The starting design was an antibody Fv, modelled against a mostly helical surface of a small secreted protein from Pseudomonadota. Every structure and binding outcome here was a computed prediction, and none was measured in the laboratory.

The target: MKILKSAAIAFSLTVAMGSFSTAAVAESDPGRISHSPIDVIAEVDARIDEALTAINNGAEDADVAALIKKARDFTKELNANDKVARETAKVRTHLKDAEKAAKTADLTGSKEHLEKAKQSNQGLKSFL

The starting design: VH: QITLKESGPTLVKPTQTLTLTCTFSGFSLSTSGVYVSWIRQPPGKALEWLASIDSRDDKDYNPSLKSRLTVTKDTSKNQVVLTMTNMDPVDTATYYCAREVRTTFRYWGQGTLVTVSS VL: DIQMTQSPSSLSTSVGDRVTITCRASQDIDYFLAWYQQKPGKAPKLLIYDAKKLQSGVASRFSGSGSGTDFTFTISSLQPEDVATYFCQQADTGYFTFGQGTKLEIK

Folding the sequences together gives this model.
């Protein structure tokens, strides 16, 4: 029994390290370094997913709005070409609408706008 | 060195169609993600964006003028053409073409004054 | 459409003075704002983009600040060659709109 508990602890640490390594090392300083366009699109996608997950898990409206703002702020790091700049404005608009909806307790509307933002953000790769 | 230059008629009668050509050098619309835009300025008044066209032939128009505007390009000639129908004296303005860089207008032509009068 | 409102509409001041011009957007445009200088009979010249970033080749006496809806353009020490009209542009959407301009003159 004691040996099995020690092995379970070691297994849990391995899983936690894997999870923390994936999530904890994700760069979240959008103004600190120059990011490739592909990396920016991927990070925005991940931040949109974080906001969607928070909604599904019953997070408070203010916490959802803050997560959406973090996604919207990171879109500012996307520097590629003028077409991408215009198409990123569509992503920002959906994220602004999602943020507004969350602040007014409309999490259904917030989720709808987040899904549109995710689709528009994923489409940016085609303009690289 | 990037340059742009507008050409076309300087006097147009009411109801006629205006056609302006922007000829540019130092860049190409074959380059992915590049835009050329048309902007006008009535004498003593604010600038008004009219239309933009990109390397993929995607076009955007000022919604208040969309029914009167057409923008086209000829990539091999480094030209963009603006067509504006049903001209009126209120359309008297200096017309500019400009290269848009990340939603701002860094490079401008010298402009051409178009007067609309009988 | 996003309306851009500039203040003042005109300004007359002395060489060496600090000049301040404001621009307000009808909605939140984050930092997506540009400032232009236009001299009579000339095309506009981009001075500042992203609210505060100085365009290459622009004198350091020009600066910008603000975000959201309220933006400020500053000339730290007015020079004779700065006589012009100055205007802002929102760059947040593909349907660009411009301020009406501020005419700057020297007393």
């Amino acid at each position: 029994m004691k040996i099995l508990k020690s092995a379970a602890i070691a297994f849990s640490l391995t899983v936690a390290m894997g999870s923390f390594s994936t999530a904890a090392v994700a760069e979240s300083d959008p103004g600190r370094i120059s990011h490739s366009p592909i990396d920016v699109i991927a990070e925005v996608d991940a931040r949109i997913d974080e906001a969607l997950t928070a909604i599904n898990n019953g997070a408070e409206d203010a916490d959802v709005a803050a997560l959406i703002k973090k996604a919207r702020d990171f879109t500012k790091e996307l520097n590629a070409n003028d077409k991408v700049a215009r198409e990123t404005a569509k992503v920002r608009t959906h994220l602004k609408d999602a943020e507004k909806a969350a602040k007014t307790a409309d999490l259904t509307g917030s989720k709808e706008h987040l899904e549109k933002a995710k689709q528009s953000n994923q489409g940016l790769k085609s303009f690289l | 060195q990037i340059t742009l230059k507008e050409s076309g008629p300087t006097l147009v009668k009411p109801t006629q169609t205006l056609t302006l050509t922007c000829t540019f050098s130092g860049f190409s619309l074959s380059t992915s993600g590049v835009y050329v835009s048309w902007i006008r300025q009535p004498p003593g008044k604010a600038l008004e964006w009219l239309a933009s066209i990109d390397s993929r032939d995607d076009k955007d128009y000022n919604p208040s003028l969309k029914s009167r505007l057409t923008v086209t390009k000829d990539t091999s000639k480094n030209q963009v053409v603006l067509t504006m129908t049903n001209m009126d004296p209120v359309d008297t303005a200096t017309y500019y073409c400009a290269r848009e860089v990340r939603t701002t207008f860094r490079y401008w032509g010298q402009g051409t004054l178009v007067t609309v009068s009988s | 459409d996003i309306q851009m409102t500039q203040s003042p509409s005109s300004l007359s001041t002395s060489v060496g003075d600090r000049v301040t011009i404001t621009c307000r957007a009808s909605q939140d445009i984050d930092y997506f704002l540009a400032w232009y200088q236009q001299k009579p009979g000339k095309a506009p010249k981009l001075l500042i983009y992203d609210a505060k970033k100085l365009q290459s080749g622009v004198a350091s006496r020009f600066s910008g600040s603000g975000s959201g809806t309220d933006f400020t353009f500053t000339i730290s020490s007015l020079q004779p060659e700065d006589v012009a009209t100055y205007f802002c542009q929102q760059a947040d959407t593909g349907y660009f709109t411009f301020g009406q301009g501020t005419k700057l003159e020297i007393k």

Binder residues are marked HC for heavy chain or LC for light chain, and unmarked residues belong to the target. Numbering runs sequentially along each chain.

The site was rich in positive charge. The heavy chain covered Asp82 to Arg86, with HC Asp54 and HC Asp58 pairing with Lys83, and HC Asp60 and HC Glu100 with Arg86. Alongside, LC Asp30 met Arg72 and Lys76, while LC Asp92 met Arg92 and Lys96.

The first mutant, LC A91Y, enlarged an alanine that grazed Arg92. The swap was predicted to be tolerated but brought no gain, so it was left behind. The tyrosine only brushed Ala89 and Arg92, apparently finding little to rest against.

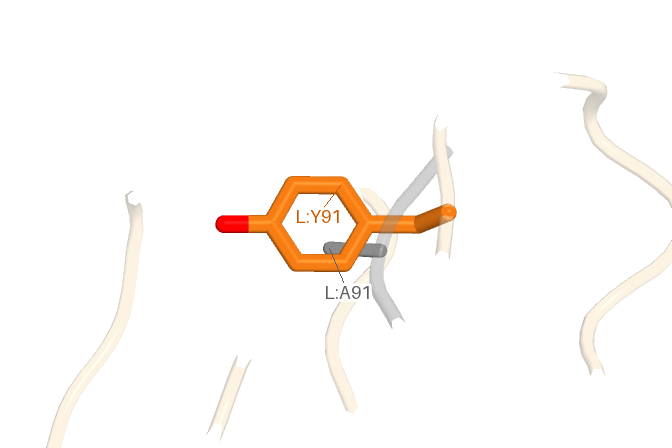
LC A91Y, with no target residue near enough to draw; close-ups show old side chains in gray, new ones in orange and target residues in blue. In every panel, a dashed line is a polar contact in that particular model; the discussion ignores those that don't recur across predictions.

HC Y35S/D54F replaced a tyrosine lying against Asp82, Lys83 and Arg86, and an aspartate paired with Lys83. This mutant was predicted to bind more tightly and became the working design. HC Phe54 lay against Lys83 and Arg86, HC Ser35 made no lasting contact, and HC Asp60 picked up Lys83. Perhaps removing one ring made room for another along those long basic side chains, though neither swap was tested alone.

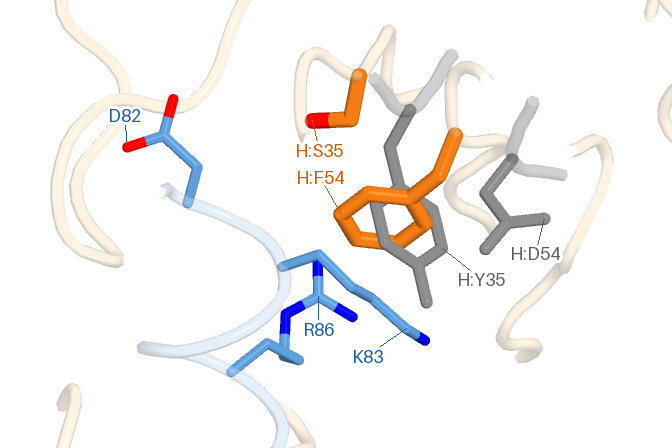
HC Y35S/D54F beside Asp82, Lys83 and Arg86.

LC F32G removed a ring that rested on Arg92. It gave a poorer predicted binder than the working design. Glycine scarcely reached Lys76, and although LC Asp92 gained a salt bridge there, this probably could not make up for the missing ring and a looser loop.

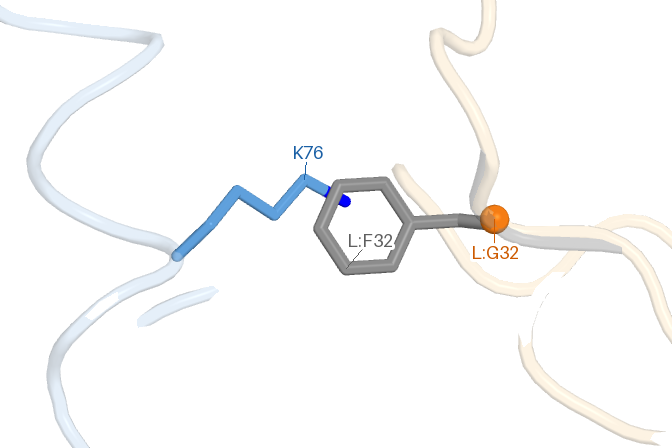
LC F32G near Lys76, with the old binder laid onto the new pose.

LC D30Q/D92Q neutralized the aspartates that paired with Arg72 and Lys76, and with Arg92 and Lys96. The mutant was predicted to bind far more weakly. LC Gln30 hydrogen-bonded to Arg72 and Asp73, and LC Gln92 to Arg92, but the salt bridges were gone. This basic patch seemed to need negative charge at one position or both.

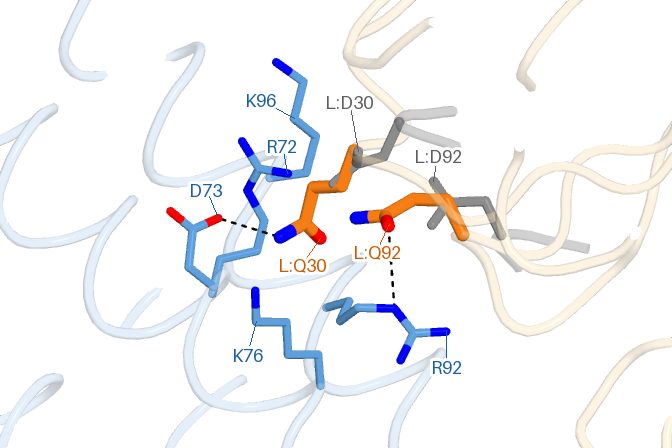
LC D30Q/D92Q among Arg72, Asp73, Lys76, Arg92 and Lys96.

HC S52F/LC F32P changed a serine hydrogen-bonded to Arg86 and the ring on Arg92. The pair was predicted to be damaging. HC Phe52 pressed against Asp82, Lys83 and Arg86, but the binder shifted and HC Phe54 left Arg86, while the proline hardly met Arg92. Crowding in the heavy chain, the lost light-chain ring, or both may have been responsible.

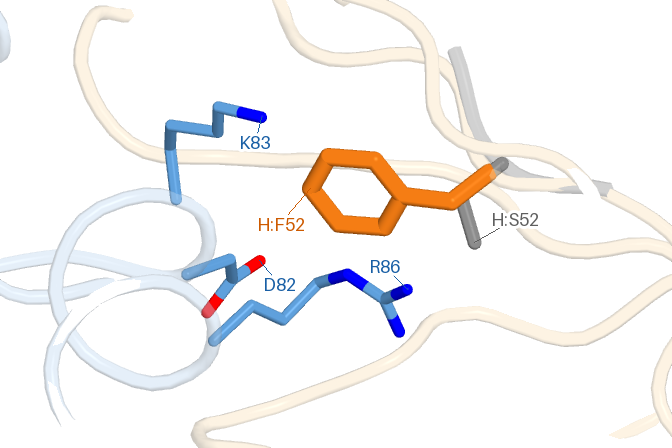
HC S52F near Asp82, Lys83 and Arg86, with the old binder laid onto the new pose.

HC F54D/T103F gave up the ring on Lys83 and Arg86 and enlarged a threonine that sat against Ala85. The result was a far poorer predicted binder. It could not be placed reliably on the target, so there were no new contacts to explain the loss.

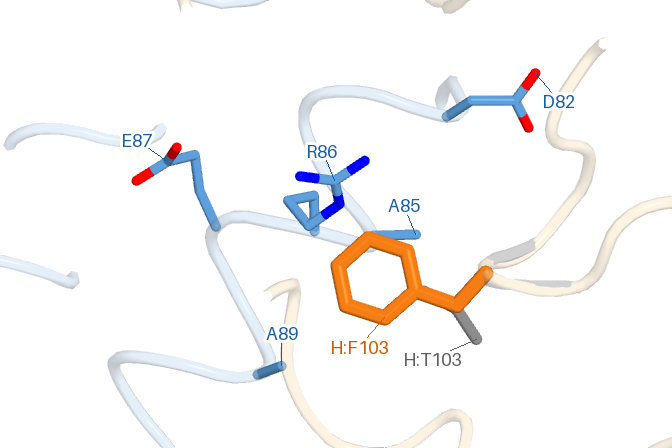
HC T103F laid onto the earlier design's pose, near Asp82, Ala85, Arg86 and Ala89.

LC F96D put an acid in place of a ring lying against Arg86. This mutant was predicted to bind more weakly, even though the aspartate formed a salt bridge with that arginine. Arg86 already had acidic partners, so another may have been worth less than aromatic cover, given the cost of stripping water from a charge.

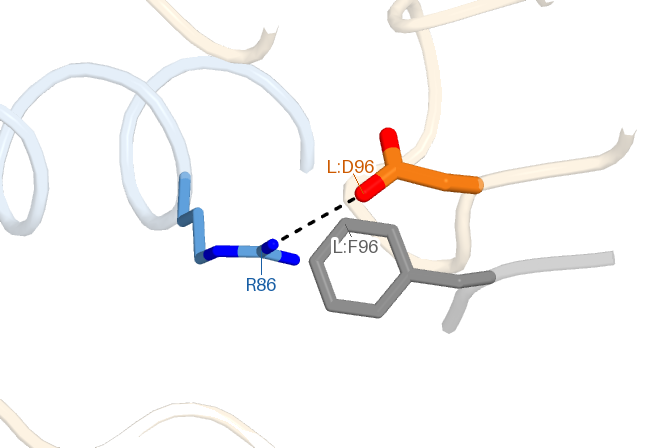
LC F96D beside Arg86.

HC D58S/R102L replaced an aspartate paired with Lys83 and an arginine whose backbone bonded to Asp82. Together they were predicted to be damaging. The leucine kept the backbone bond and leaned on Asn81, while the serine hydrogen-bonded to Lys83. That lysine lost its salt bridges to both HC Asp58 and HC Asp60, a plausible cost, though removing the arginine may also have mattered.

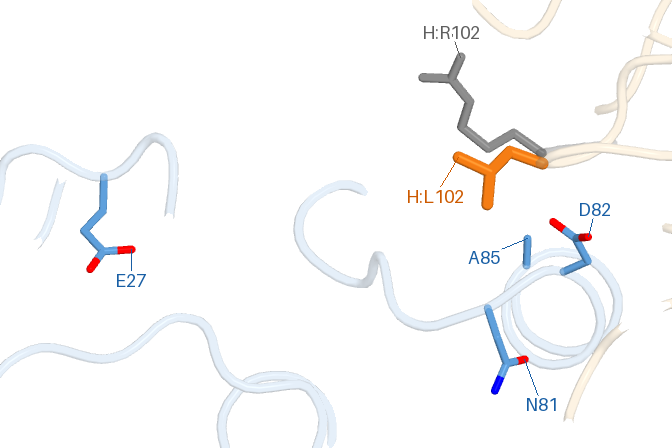
HC R102L with Glu27, Asn81, Asp82 and Ala85.

HC D58M/E100W exchanged acids paired with Lys83 and Arg86 for hydrophobic residues. Predicted binding weakened. Methionine lay against Lys83 and Phe127, and tryptophan against Asn81, Asp82 and Ala85. But the binder moved, and Arg86 also lost HC Ser52 and HC Phe54, suggesting that the new packing came at the expense of its surroundings.

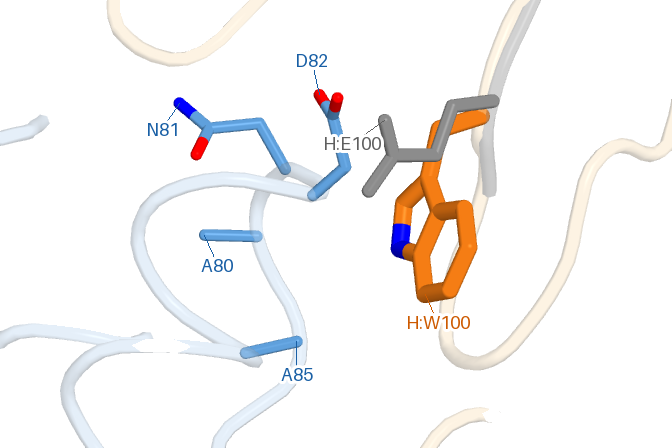
HC E100W near Ala80, Asn81, Asp82 and Ala85, with the old binder laid onto the new pose.

HC D60Y/LC T93V altered an aspartate that bridged to Lys83, Arg86 and Lys90 but sat near Glu87, and a threonine that skimmed Ala89 and Thr93. Predicted binding was about the same, and the working design stayed. The tyrosine hydrogen-bonded to Lys83 and Glu87 and rested on Arg86, while the valine grazed Thr93. Those contacts, with less repulsion from Glu87, may have balanced the lost salt bridges.

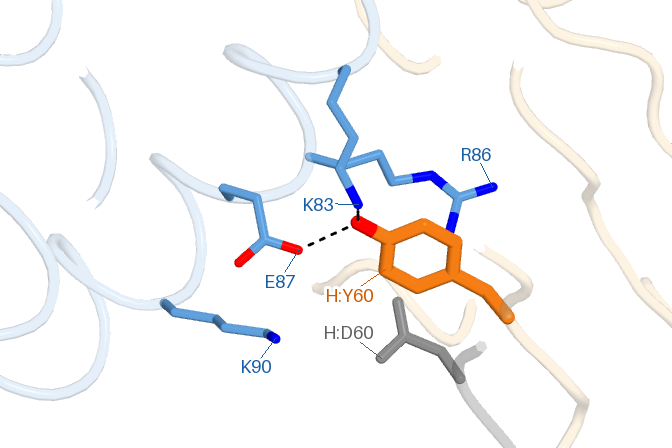
HC D60Y among Lys83, Arg86, Glu87 and Lys90.

LC S56D changed a serine with no regular target partner. The swap was predicted to be neutral and was not kept. The aspartate likewise made no lasting contact, presumably lying too far away to matter.

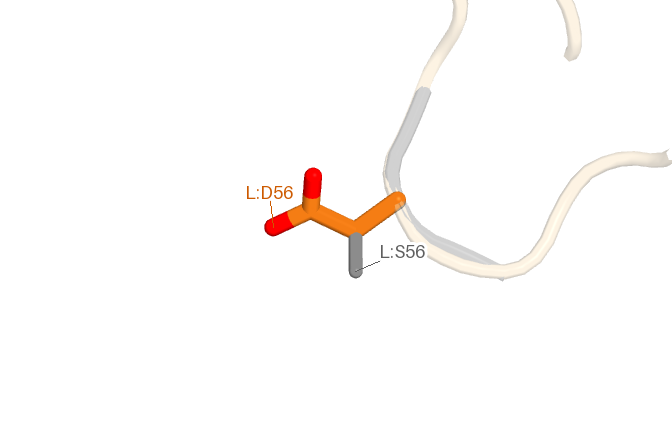
LC S56D, with the old binder laid onto the new pose and no target residue near enough to draw.

LC D30E/D92T lengthened the acid facing Arg72 and Lys76 and removed the one facing Arg92 and Lys96. This was a poorer predicted binder. Glutamate kept both its salt bridges, whereas threonine only brushed Ala89, Thr93 and Lys96. That made the loss of LC Asp92 the likelier cause, although no mutant isolated it.

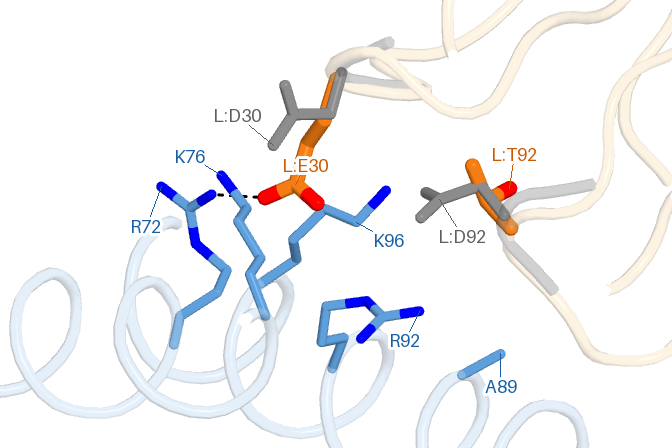
LC D30E/D92T with Arg72, Lys76, Ala89, Arg92 and Lys96.

LC I29V trimmed an isoleucine that just reached Lys96. The swap was predicted to be advantageous and joined the working design. Valine had no steady contact itself, but LC Asp28 took over Arg72 from LC Asp30, and both LC Asp30 and LC Phe32 settled against Lys76. The smaller side chain may have let the loop sit differently.

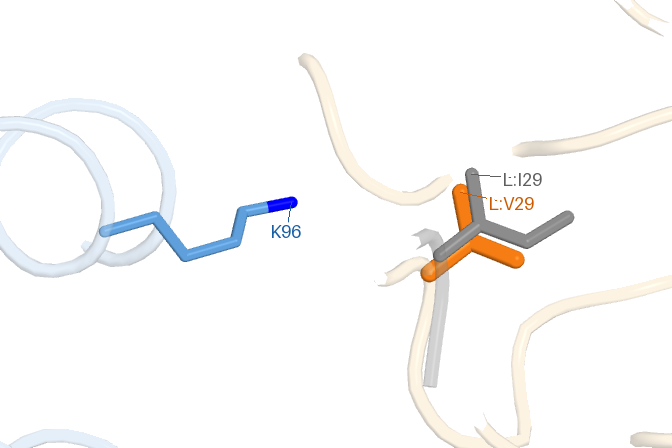
LC I29V near Lys96.

HC F105L/Y107F changed two residues in the third heavy-chain loop, neither in regular contact with the target. The mutant was predicted to bind more tightly, and both swaps were carried forward. The new residues also stayed off the target, yet HC Ser35 now hydrogen-bonded to Asp82, and the framework residue HC Trp49 met Arg86. The effect was presumably indirect, perhaps through repacking within the binder.

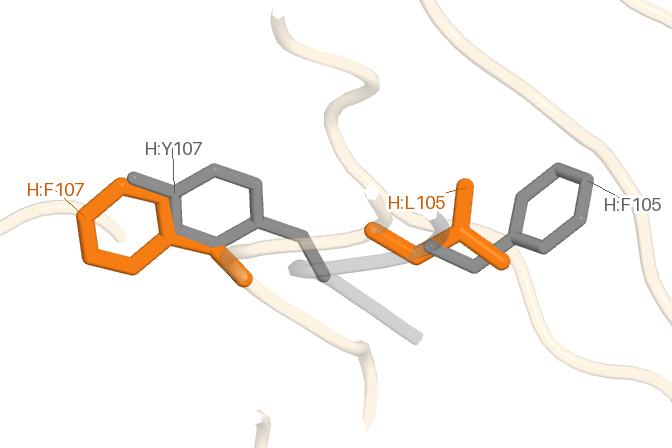
HC F105L/Y107F, with no target residue near enough to draw.

HC S35R/R56E replaced the serine bonded to Asp82 and an arginine that held the backbone of Phe127 and Leu128. The pair was predicted to be severely damaging. HC Arg35 reached Asp82 but put a positive charge beside Arg86, which lost HC Trp49 and HC Ser52 as the binder shifted. HC Glu56 merely grazed Lys83 and let go of the target's tail. Either change could have contributed.

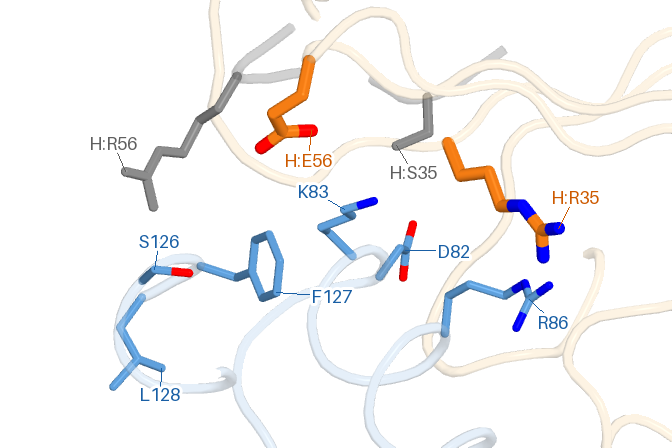
HC S35R/R56E with Asp82, Lys83, Arg86, Ser126, Phe127 and Leu128.

HC S35Y/R106E restored the original tyrosine in place of the serine on Asp82 and reversed the charge of an arginine with no steady target contact. This mutant was predicted to bind much more weakly. The tyrosine again covered Asp82, Lys83 and Arg86, while HC Phe54 lost Asp82 and Arg86, and HC Trp49 lost Arg86. The rings probably competed for space, though an indirect effect of the charge reversal remained possible.

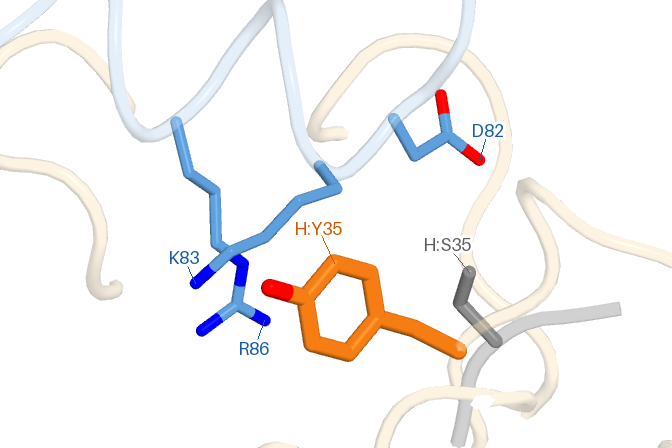
HC S35Y beside Asp82, Lys83 and Arg86.

The best design therefore carried HC Y35S/D54F/F105L/Y107F and LC I29V. It was a far better predicted binder than the start, with a confidently modelled interface.

Its sequence: VH: QITLKESGPTLVKPTQTLTLTCTFSGFSLSTSGVSVSWIRQPPGKALEWLASIFSRDDKDYNPSLKSRLTVTKDTSKNQVVLTMTNMDPVDTATYYCAREVRTTLRFWGQGTLVTVSS VL: DIQMTQSPSSLSTSVGDRVTITCRASQDVDYFLAWYQQKPGKAPKLLIYDAKKLQSGVASRFSGSGSGTDFTFTISSLQPEDVATYFCQQADTGYFTFGQGTKLEIK

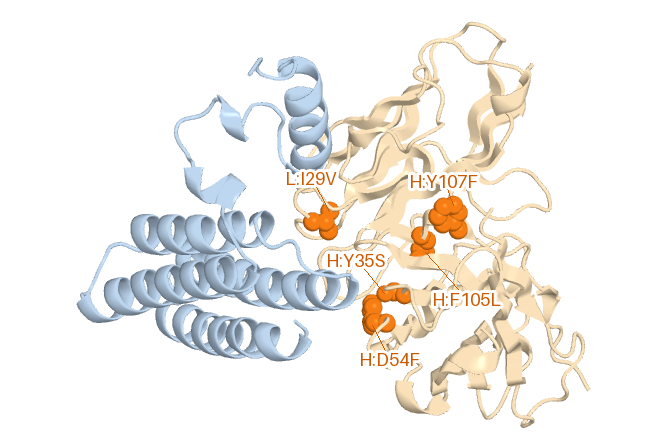
The whole final complex, with the target pale blue, the binder pale orange and the side chains that differ from the start as orange spheres.

So what did this target want? Around Arg86, the predictions favored a mixed enclosure: rings from HC Trp49, HC Phe54 and LC Phe96, a hydrogen bond from HC Ser52, and charge from HC Glu100. HC Asp60 joined in, although a mutant with tyrosine there was tolerated. Nearby, they favored a small HC Ser35 against Asp82, HC Asp58 beside Lys83, HC Arg102 along Ala80 to Asp82, and HC Arg56 on the target's tail. In the light chain, they favored the acids LC Asp30 and LC Asp92 facing the basic patch, with the ring of LC Phe32 on Lys76 and Arg92.

Conservative swaps just behind the contacts also improved predicted binding. The changes to avoid, bearing in mind that most were tested in pairs, were adding bulk at HC positions 35, 52, 100 or 103, neutralizing the light-chain acids, and giving up the interface rings, even in exchange for a salt bridge.